# Nanobody substitutions against a Prasinovirus adenosylmethionine decarboxylase

The target is adenosylmethionine decarboxylase from an unclassified Prasinovirus.

Target sequence, possibly a single domain: MKHLIGLLEDCEIKTIQELDERMTRVAKFCEFTVVSQAFHQFEPFGATGVLVLAESHFSAHTYPEHRKVYLDVFCCSADFDPKKCAKIIEIIFGGKLEWQVVIR

Starting nanobody, numbered sequentially along the chain: QVQLQESGGGLVQAGGSLRLSCVASGRTNDDYYDVWFRQAPGKERKFVAAILEDLIRYAESVKGRFTISRDNAKNTVHLQMNSLKPEDTAVYYCHSFDVRSGQEYWGKGTQVTVSS

The predicted pose of the binder on its target:
Amino acid sequence: MKHLIGLLEDCEIKTIQELDERMTRVAKFCEFTVVSQAFHQFEPFGATGVLVLAESHFSAHTYPEHRKVYLDVFCCSADFDPKKCAKIIEIIFGGKLEWQVVIR
Amino acid sequence: QVQLQESGGGLVQAGGSLRLSCVASGRTNDDYYDVWFRQAPGKERKFVAAILEDLIRYAESVKGRFTISRDNAKNTVHLQMNSLKPEDTAVYYCHSFDVRSGQEYWGKGTQVTVSS
Repeated sequence: MKHLIGLLEDCEIKTIQELDERMTRVAKFCEFTVVSQAFHQFEPFGATGVLVLAESHFSAHTYPEHRKVYLDVFCCSADFDPKKCAKIIEIIFGGKLEWQVVIR
Repeated sequence: QVQLQESGGGLVQAGGSLRLSCVASGRTNDDYYDVWFRQAPGKERKFVAAILEDLIRYAESVKGRFTISRDNAKNTVHLQMNSLKPEDTAVYYCHSFDVRSGQEYWGKGTQVTVSS
């Protein structure tokens, strides 16, 4: 199974609303089925979000003070294409994504 | 096969305006990330503007002067370029990324020349 691990540079996301919108749109274009979610707002800003997918997850942690987002996508689908997913993440979130795939 | 054709380039005086168009043929859906790039002689190709649905992005050097838009009914992406400067002189390329398939497509480019 493939586990995409990534770090977005030059990406400033401060709120749950911004993060939710972007993660949900990535899930839409990657054709993930979202079954539940959890978000936490940090003060003065910054957020953590997890989308629970049908057989997987998509998580992100934002550090807007450093203009970074740490994220991972673990997907059990045979059709999961990490390279396409990484491109979609970069398009939707903005900034520059550094990523790798861990086979688990 | 998706094919992209740019038009609307030309010679214009500084402070003037041009409207570029990129017509796409062969698209099977509307889920395309469309981008304008430009390349000055001897320079690397640089991002100018992009559009996907209501998501719009601009390079800092063109914000407030350029406007990207898309007409899905005509499969056309536009770049309205106002307050043009000599440093905007470049070949402008249309690029398209099919979000569903992951395929990428490039146009042949259109020359924009801004004289002082």

All structures and changes in binding described here come from computation, not experiment.

## The CDR2 and CDR3 loops

What happens when the nanobody's Asp54 changes to Pro and Gly102 to Tyr?

The variant ranks far worse than the starting design, which remains the current lead. In CDR3, Tyr102 lies against the target's Lys84, Lys87 and Ile88, where glycine only grazed Lys84. In CDR2, however, proline cannot keep Asp54's salt bridge to the target's Arg25. The nanobody's Glu53 also loses its salt bridges to Arg25 and Lys28 and its contact with Phe29. Leu52 gains contact with Arg25, and Glu53 a backbone hydrogen bond to it. The lost charge pairs may outweigh these gains, though neither substitution is tested alone.

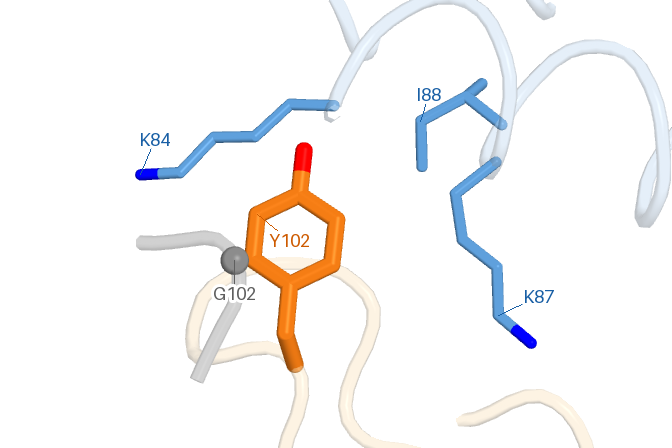
Gly102 to Tyr beside the target's Lys84, Lys87 and Ile88, with the old side chain gray, the new one orange and target residues blue. Only one of the repeated predictions is pictured each time, with dashes for its possible hydrogen bonds; the text follows the consensus of the predictions, so the two can differ.

How does Leu52 to Phe fare in CDR2?

It is predicted to bind better and becomes the current lead. Leucine rested on the target's Phe29, while the larger ring also reaches Ile91 and Ile92, probably filling this hydrophobic patch more fully. The nanobody's Tyr33 gains contact with Lys87 and its Leu55 with Arg25, although Glu53 gives up its salt bridge to Lys28.

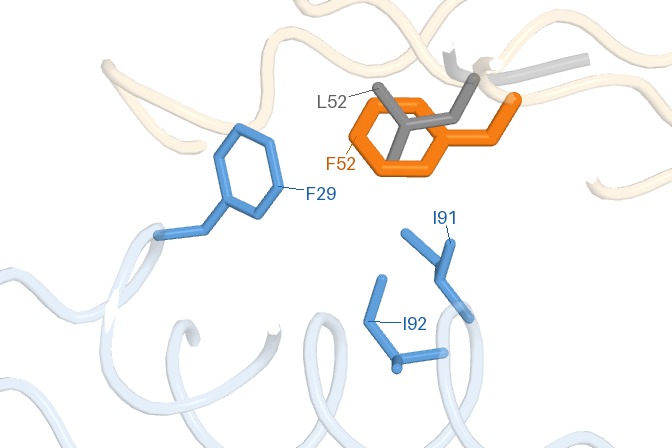
Leu52 to Phe with the target's Phe29, Ile91 and Ile92.

What does Phe97 to Trp do in CDR3?

Predicted binding improves, and the current lead now carries both Phe52 and Trp97. Phe97 met the target's Lys87 and Ile91; tryptophan extends to Lys84 and Ile88 along the same helix. Its broad ring plausibly suits both the isoleucines and the hydrocarbon stems of the lysines. The nanobody does lose contacts elsewhere, Tyr33 with Lys87 and Phe52 with Ile92.

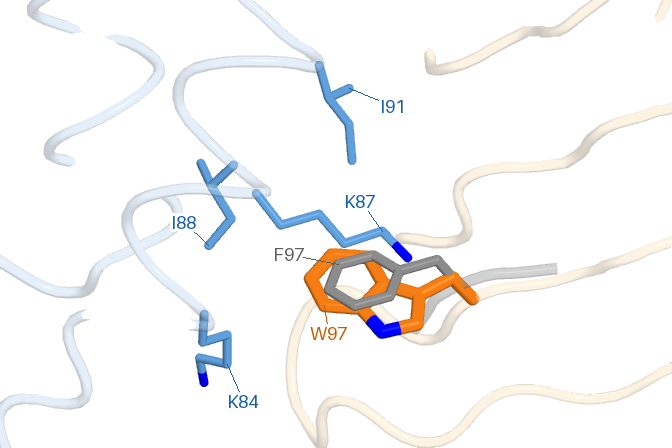
Phe97 to Trp with the target's Lys84, Lys87, Ile88 and Ile91.

## Around the target's Ile91 and Ile92

What follows from Tyr33 to Thr in CDR1?

The variant falls far behind the current lead in the prediction. Both residues touch the target's Ile91, so the contacts do not explain the drop. The smaller threonine may fill the space less well or give neighboring loops less support.

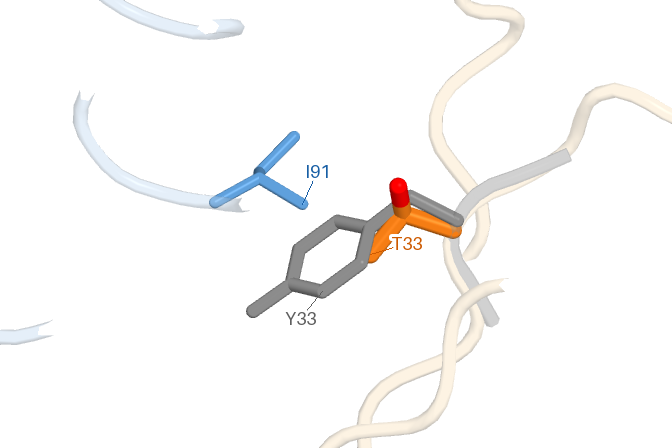
Tyr33 to Thr beside the target's Ile91.

How do Leu55 to Val and Arg100 to Thr fare together?

They rank far worse. Leu55 in CDR2 sat against the target's Arg25 and Ile92, but the shorter valine only brushes Arg25 and Ile91. Thr100 in CDR3 keeps the backbone hydrogen bond to the target's Lys84. Phe52 regains Ile92, and Arg57 gains a hydrogen bond to the backbone of the target's Gly95. Lost reach at position 55 is a plausible cause, but the effect of removing arginine cannot be separated from it.

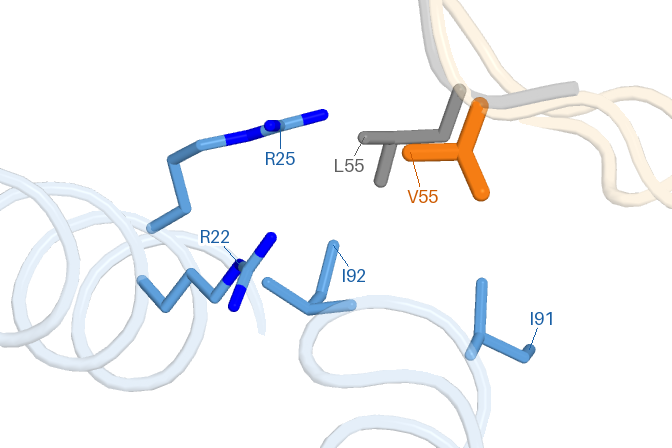
Leu55 to Val with the target's Arg22, Arg25, Ile91 and Ile92.

What is the effect of Tyr33 to Phe?

Predicted binding is greatly reduced. Tyrosine leaned on the target's Ile91, whereas this variant cannot be placed reliably on the target. Only a hydroxyl is removed, which suggests that it matters, although no hydrogen bond from it to the target is seen.

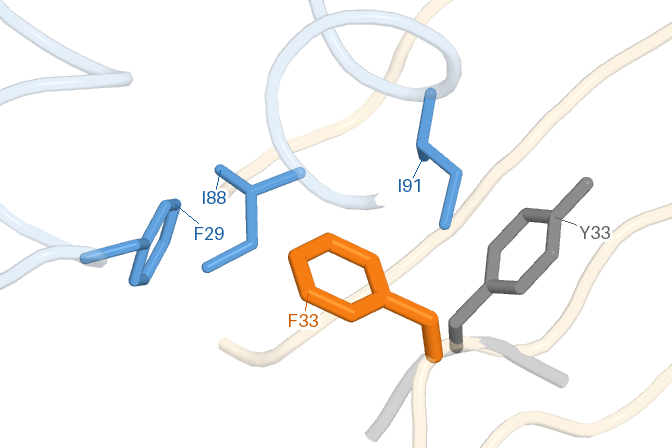
Tyr33 to Phe with the target's Phe29, Ile88 and Ile91.

And Arg57 to Leu, in CDR2?

This variant also ranks far worse, and its binding position is uncertain. In the current lead, Arg57 only skims the target's Glu90, Ile91, Gly94 and Gly95, which hardly accounts for the loss. In the starting design, however, it hydrogen-bonded to the backbone of Ile91 and Ile92. A long, positive hydrogen-bond donor may suit this helix end in a way leucine cannot.

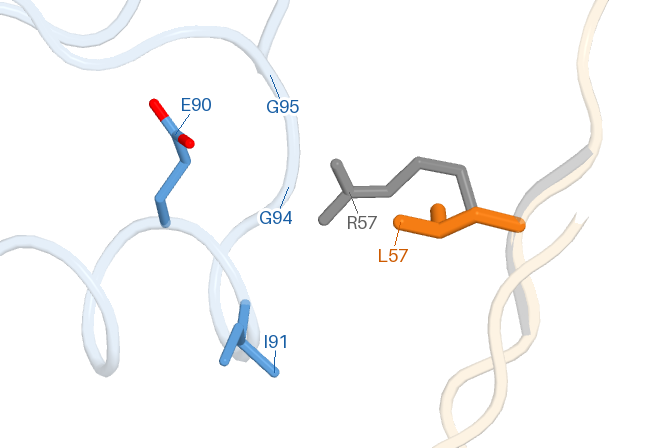
Arg57 to Leu, laid onto the earlier design's pose, with the target's Glu90, Ile91, Gly94 and Gly95.

Where does Tyr33 to Asn with Leu55 to Met come out?

It comes out behind the current lead in the prediction. Asn33 still meets the target's Ile91, Met55 keeps leucine's contacts with Arg25 and Ile92, and Phe52 regains Ile92. These contacts offer no explanation. Losing the tyrosine ring would fit the threonine result, but methionine may contribute too.

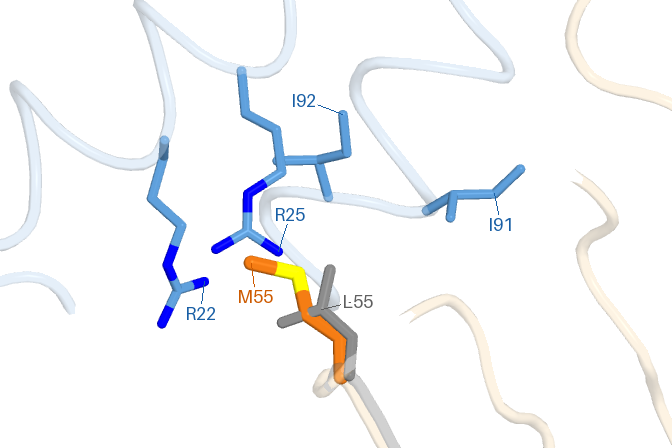
Leu55 to Met with the target's Arg22, Arg25, Ile91 and Ile92.

## Beside the target's Arg25

What does Leu55 to Asn do on its own?

It is predicted to bind much worse. Leucine nestled against the target's Arg25 and Ile92, while asparagine makes only glancing contact with them and Ile91. The nanobody's Asp54 also loses its salt bridge to Arg25, and Glu53 its contact with Phe29. A hydrophobic side chain of sufficient length may help hold this whole stretch of CDR2 in place.

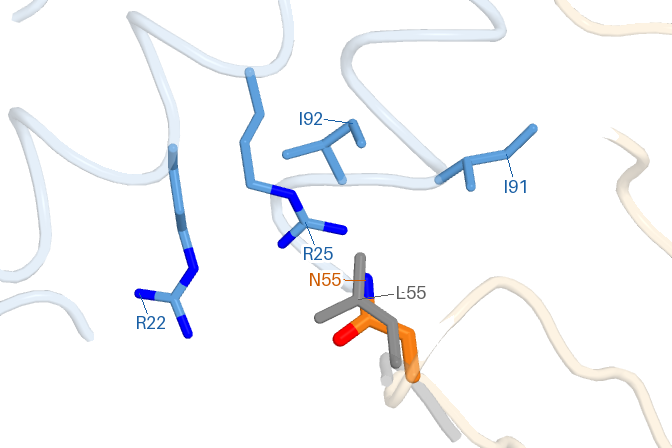
Leu55 to Asn with the target's Arg22, Arg25, Ile91 and Ile92.

How does Glu53 to Asp compare?

It ranks worse. Glutamate formed a salt bridge with the target's Arg25 and lay against Phe29. Aspartate has the same charge but is one carbon shorter, and it just grazes Arg25. Reach therefore seems to matter as well as charge.

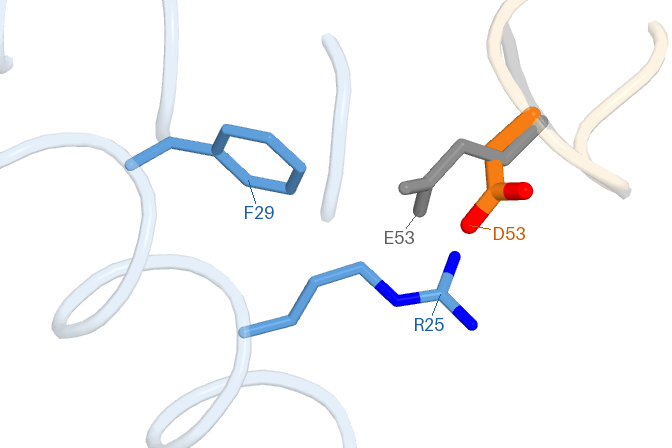
Glu53 to Asp with the target's Arg25 and Phe29.

## Between the target's helices

What happens with Tyr33 to Asn and Phe52 to Gly?

Predicted binding drops sharply. Tyr33 contacted the target's Ile91, and Phe52 spanned Phe29 and Ile91; without both rings, no dependable arrangement of the complex emerges. Asn33 still allowed one when paired with Met55, so removing the side chain at position 52 probably adds to the damage.

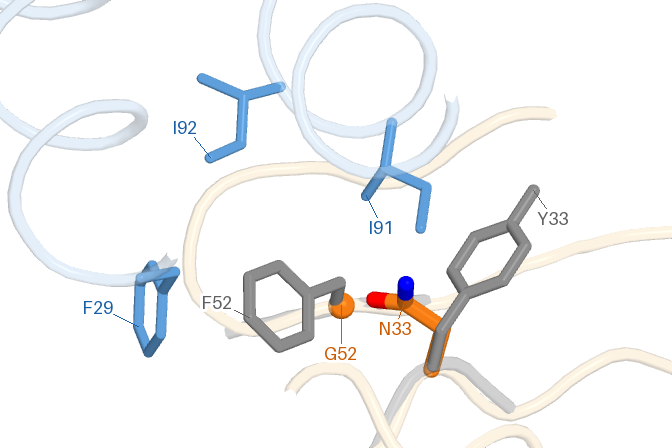
Tyr33 to Asn and Phe52 to Gly, laid onto the earlier design's pose, with the target's Phe29, Ile91 and Ile92.

What about Trp97 to Ile?

The variant is predicted to bind worse. Tryptophan covered the target's Lys84, Lys87, Ile88 and Ile91, while isoleucine only brushes Lys87. Phe52 picks up Ile92 and Arg57 picks up Gly94, but the nanobody's Arg100 comes close to the target's like-charged Lys28. Hydrophobicity alone appears insufficient at position 97, where the ranking follows side-chain size.

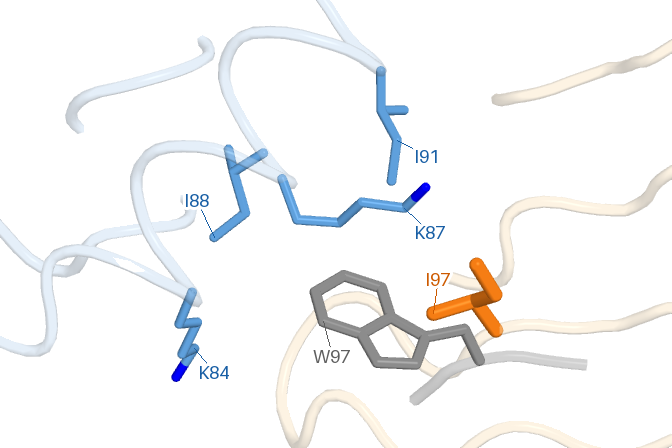
Trp97 to Ile with the target's Lys84, Lys87, Ile88 and Ile91.

How does Tyr33 to Arg fare with Leu55 to Met?

The pair ranks far worse. Arg33 retains contact with the target's Ile91, Met55 retains Arg25 and Ile92, and Phe52 regains Ile92. The same methionine with Asn33 gave a smaller drop, so arginine looks the poorer choice at position 33. The contacts do not show why, though a positive charge may sit badly beside a hydrophobic patch bordered by lysines.

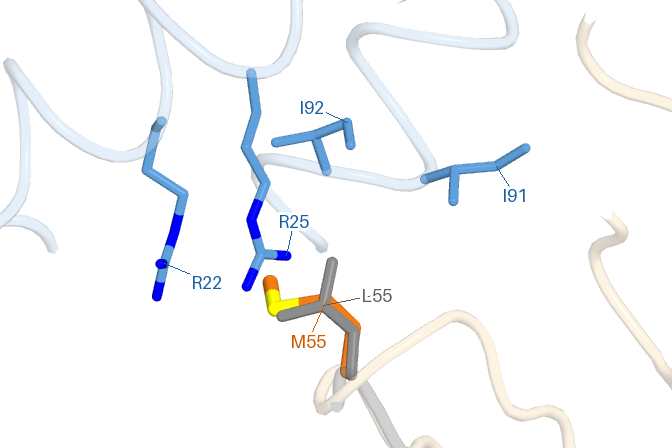
Leu55 to Met with the target's Arg22, Arg25, Ile91 and Ile92.

What comes of Asp54 to Glu with Val99 to Trp?

The variant comes out far behind in the prediction. Glu54 preserves the salt bridge to the target's Arg25. In CDR3, Val99 touched the target's Phe29 and Ile88; tryptophan keeps Phe29 and adds a backbone hydrogen bond to Lys84, but loses Ile88. Phe52 regains Ile92, while the nanobody's Asp31 loses Phe29. Tryptophan may be too bulky here, although Glu54 cannot be excluded as a cause.

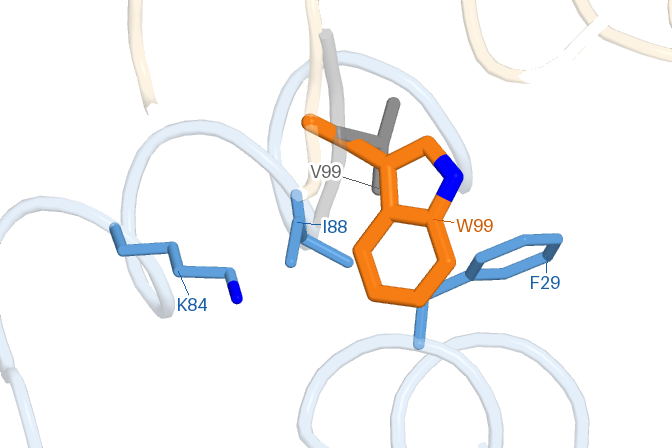
Val99 to Trp with the target's Phe29, Lys84 and Ile88.

What does Phe52 to Arg do?

Predicted binding is much reduced. The ring lay across the target's Phe29 and Ile91, and with arginine the model finds no convincing placement. Burying a charge in this hydrophobic patch, near the target's positive Arg25, is probably costly.

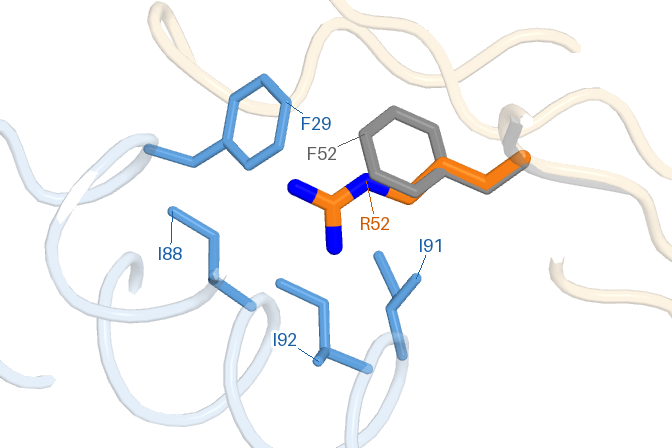
Phe52 to Arg, laid onto the earlier design's pose, with the target's Phe29, Ile88, Ile91 and Ile92.

How do Asp31 to Trp and Val99 to Leu fare together?

They are predicted to bind better, and the variant becomes the current lead. In CDR1, Trp31 keeps aspartate's contact with the target's Phe29 and also reaches the target's Glu31. Leu99 keeps valine's partners, Phe29 and Ile88. Phe52 regains Ile92, and Arg100 forms a salt bridge with Glu31. Fuller coverage of Phe29 and removal of a negative charge near Glu31 could both help, but neither substitution can be credited alone.

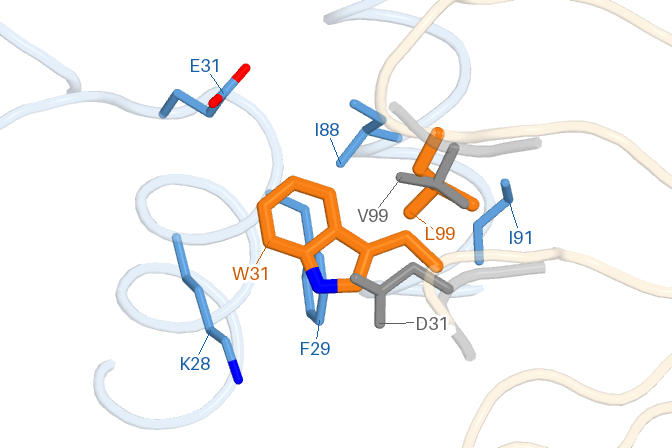
Asp31 to Trp and Val99 to Leu with the target's Lys28, Phe29, Glu31, Ile88 and Ile91.

## The whole interface

The best design overall carries Asp31 to Trp, Leu52 to Phe, Phe97 to Trp and Val99 to Leu. It ranks far better than the starting nanobody, and its interface is predicted with confidence.

Final sequence: QVQLQESGGGLVQAGGSLRLSCVASGRTNDWYYDVWFRQAPGKERKFVAAIFEDLIRYAESVKGRFTISRDNAKNTVHLQMNSLKPEDTAVYYCHSWDLRSGQEYWGKGTQVTVSS

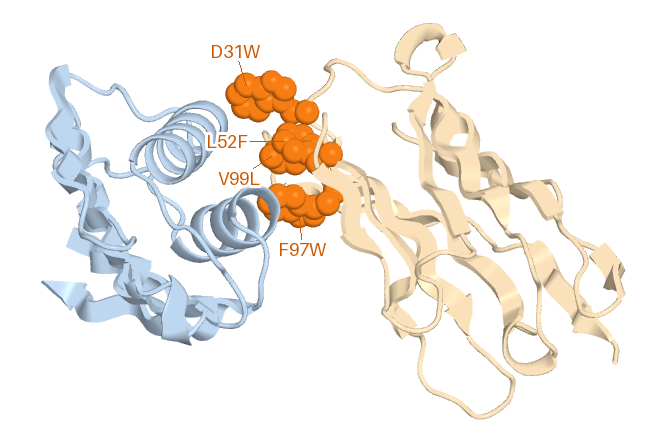
The final complex, with the target pale blue, the nanobody pale orange and side chains that differ from the start as orange spheres.

What does this target want from a binder?

The predictions favor close hydrophobic coverage of the target's Phe29, Ile88, Ile91 and Ile92. On the nanobody, that means phenylalanine at position 52, tryptophan at 97, tyrosine at 33 and leucine at 55, with Trp31 and Leu99 favored as a pair.

Around this patch, the best model places the nanobody's Glu53 and Asp54 against the target's Arg25. Arg57 hydrogen-bonds to the backbone of the target's Ile91, and Arg100 pairs with its Glu31 while making a backbone hydrogen bond to Lys84.

The predictions argue against a positive charge at position 33 or 52, shorter side chains at 53 or 97, asparagine at 55 and leucine at 57. Even small changes, such as removing Tyr33's hydroxyl, can be costly. Added bulk is no guarantee either, since the variants containing Tyr102 or Trp99 rank far worse, though each has a second substitution.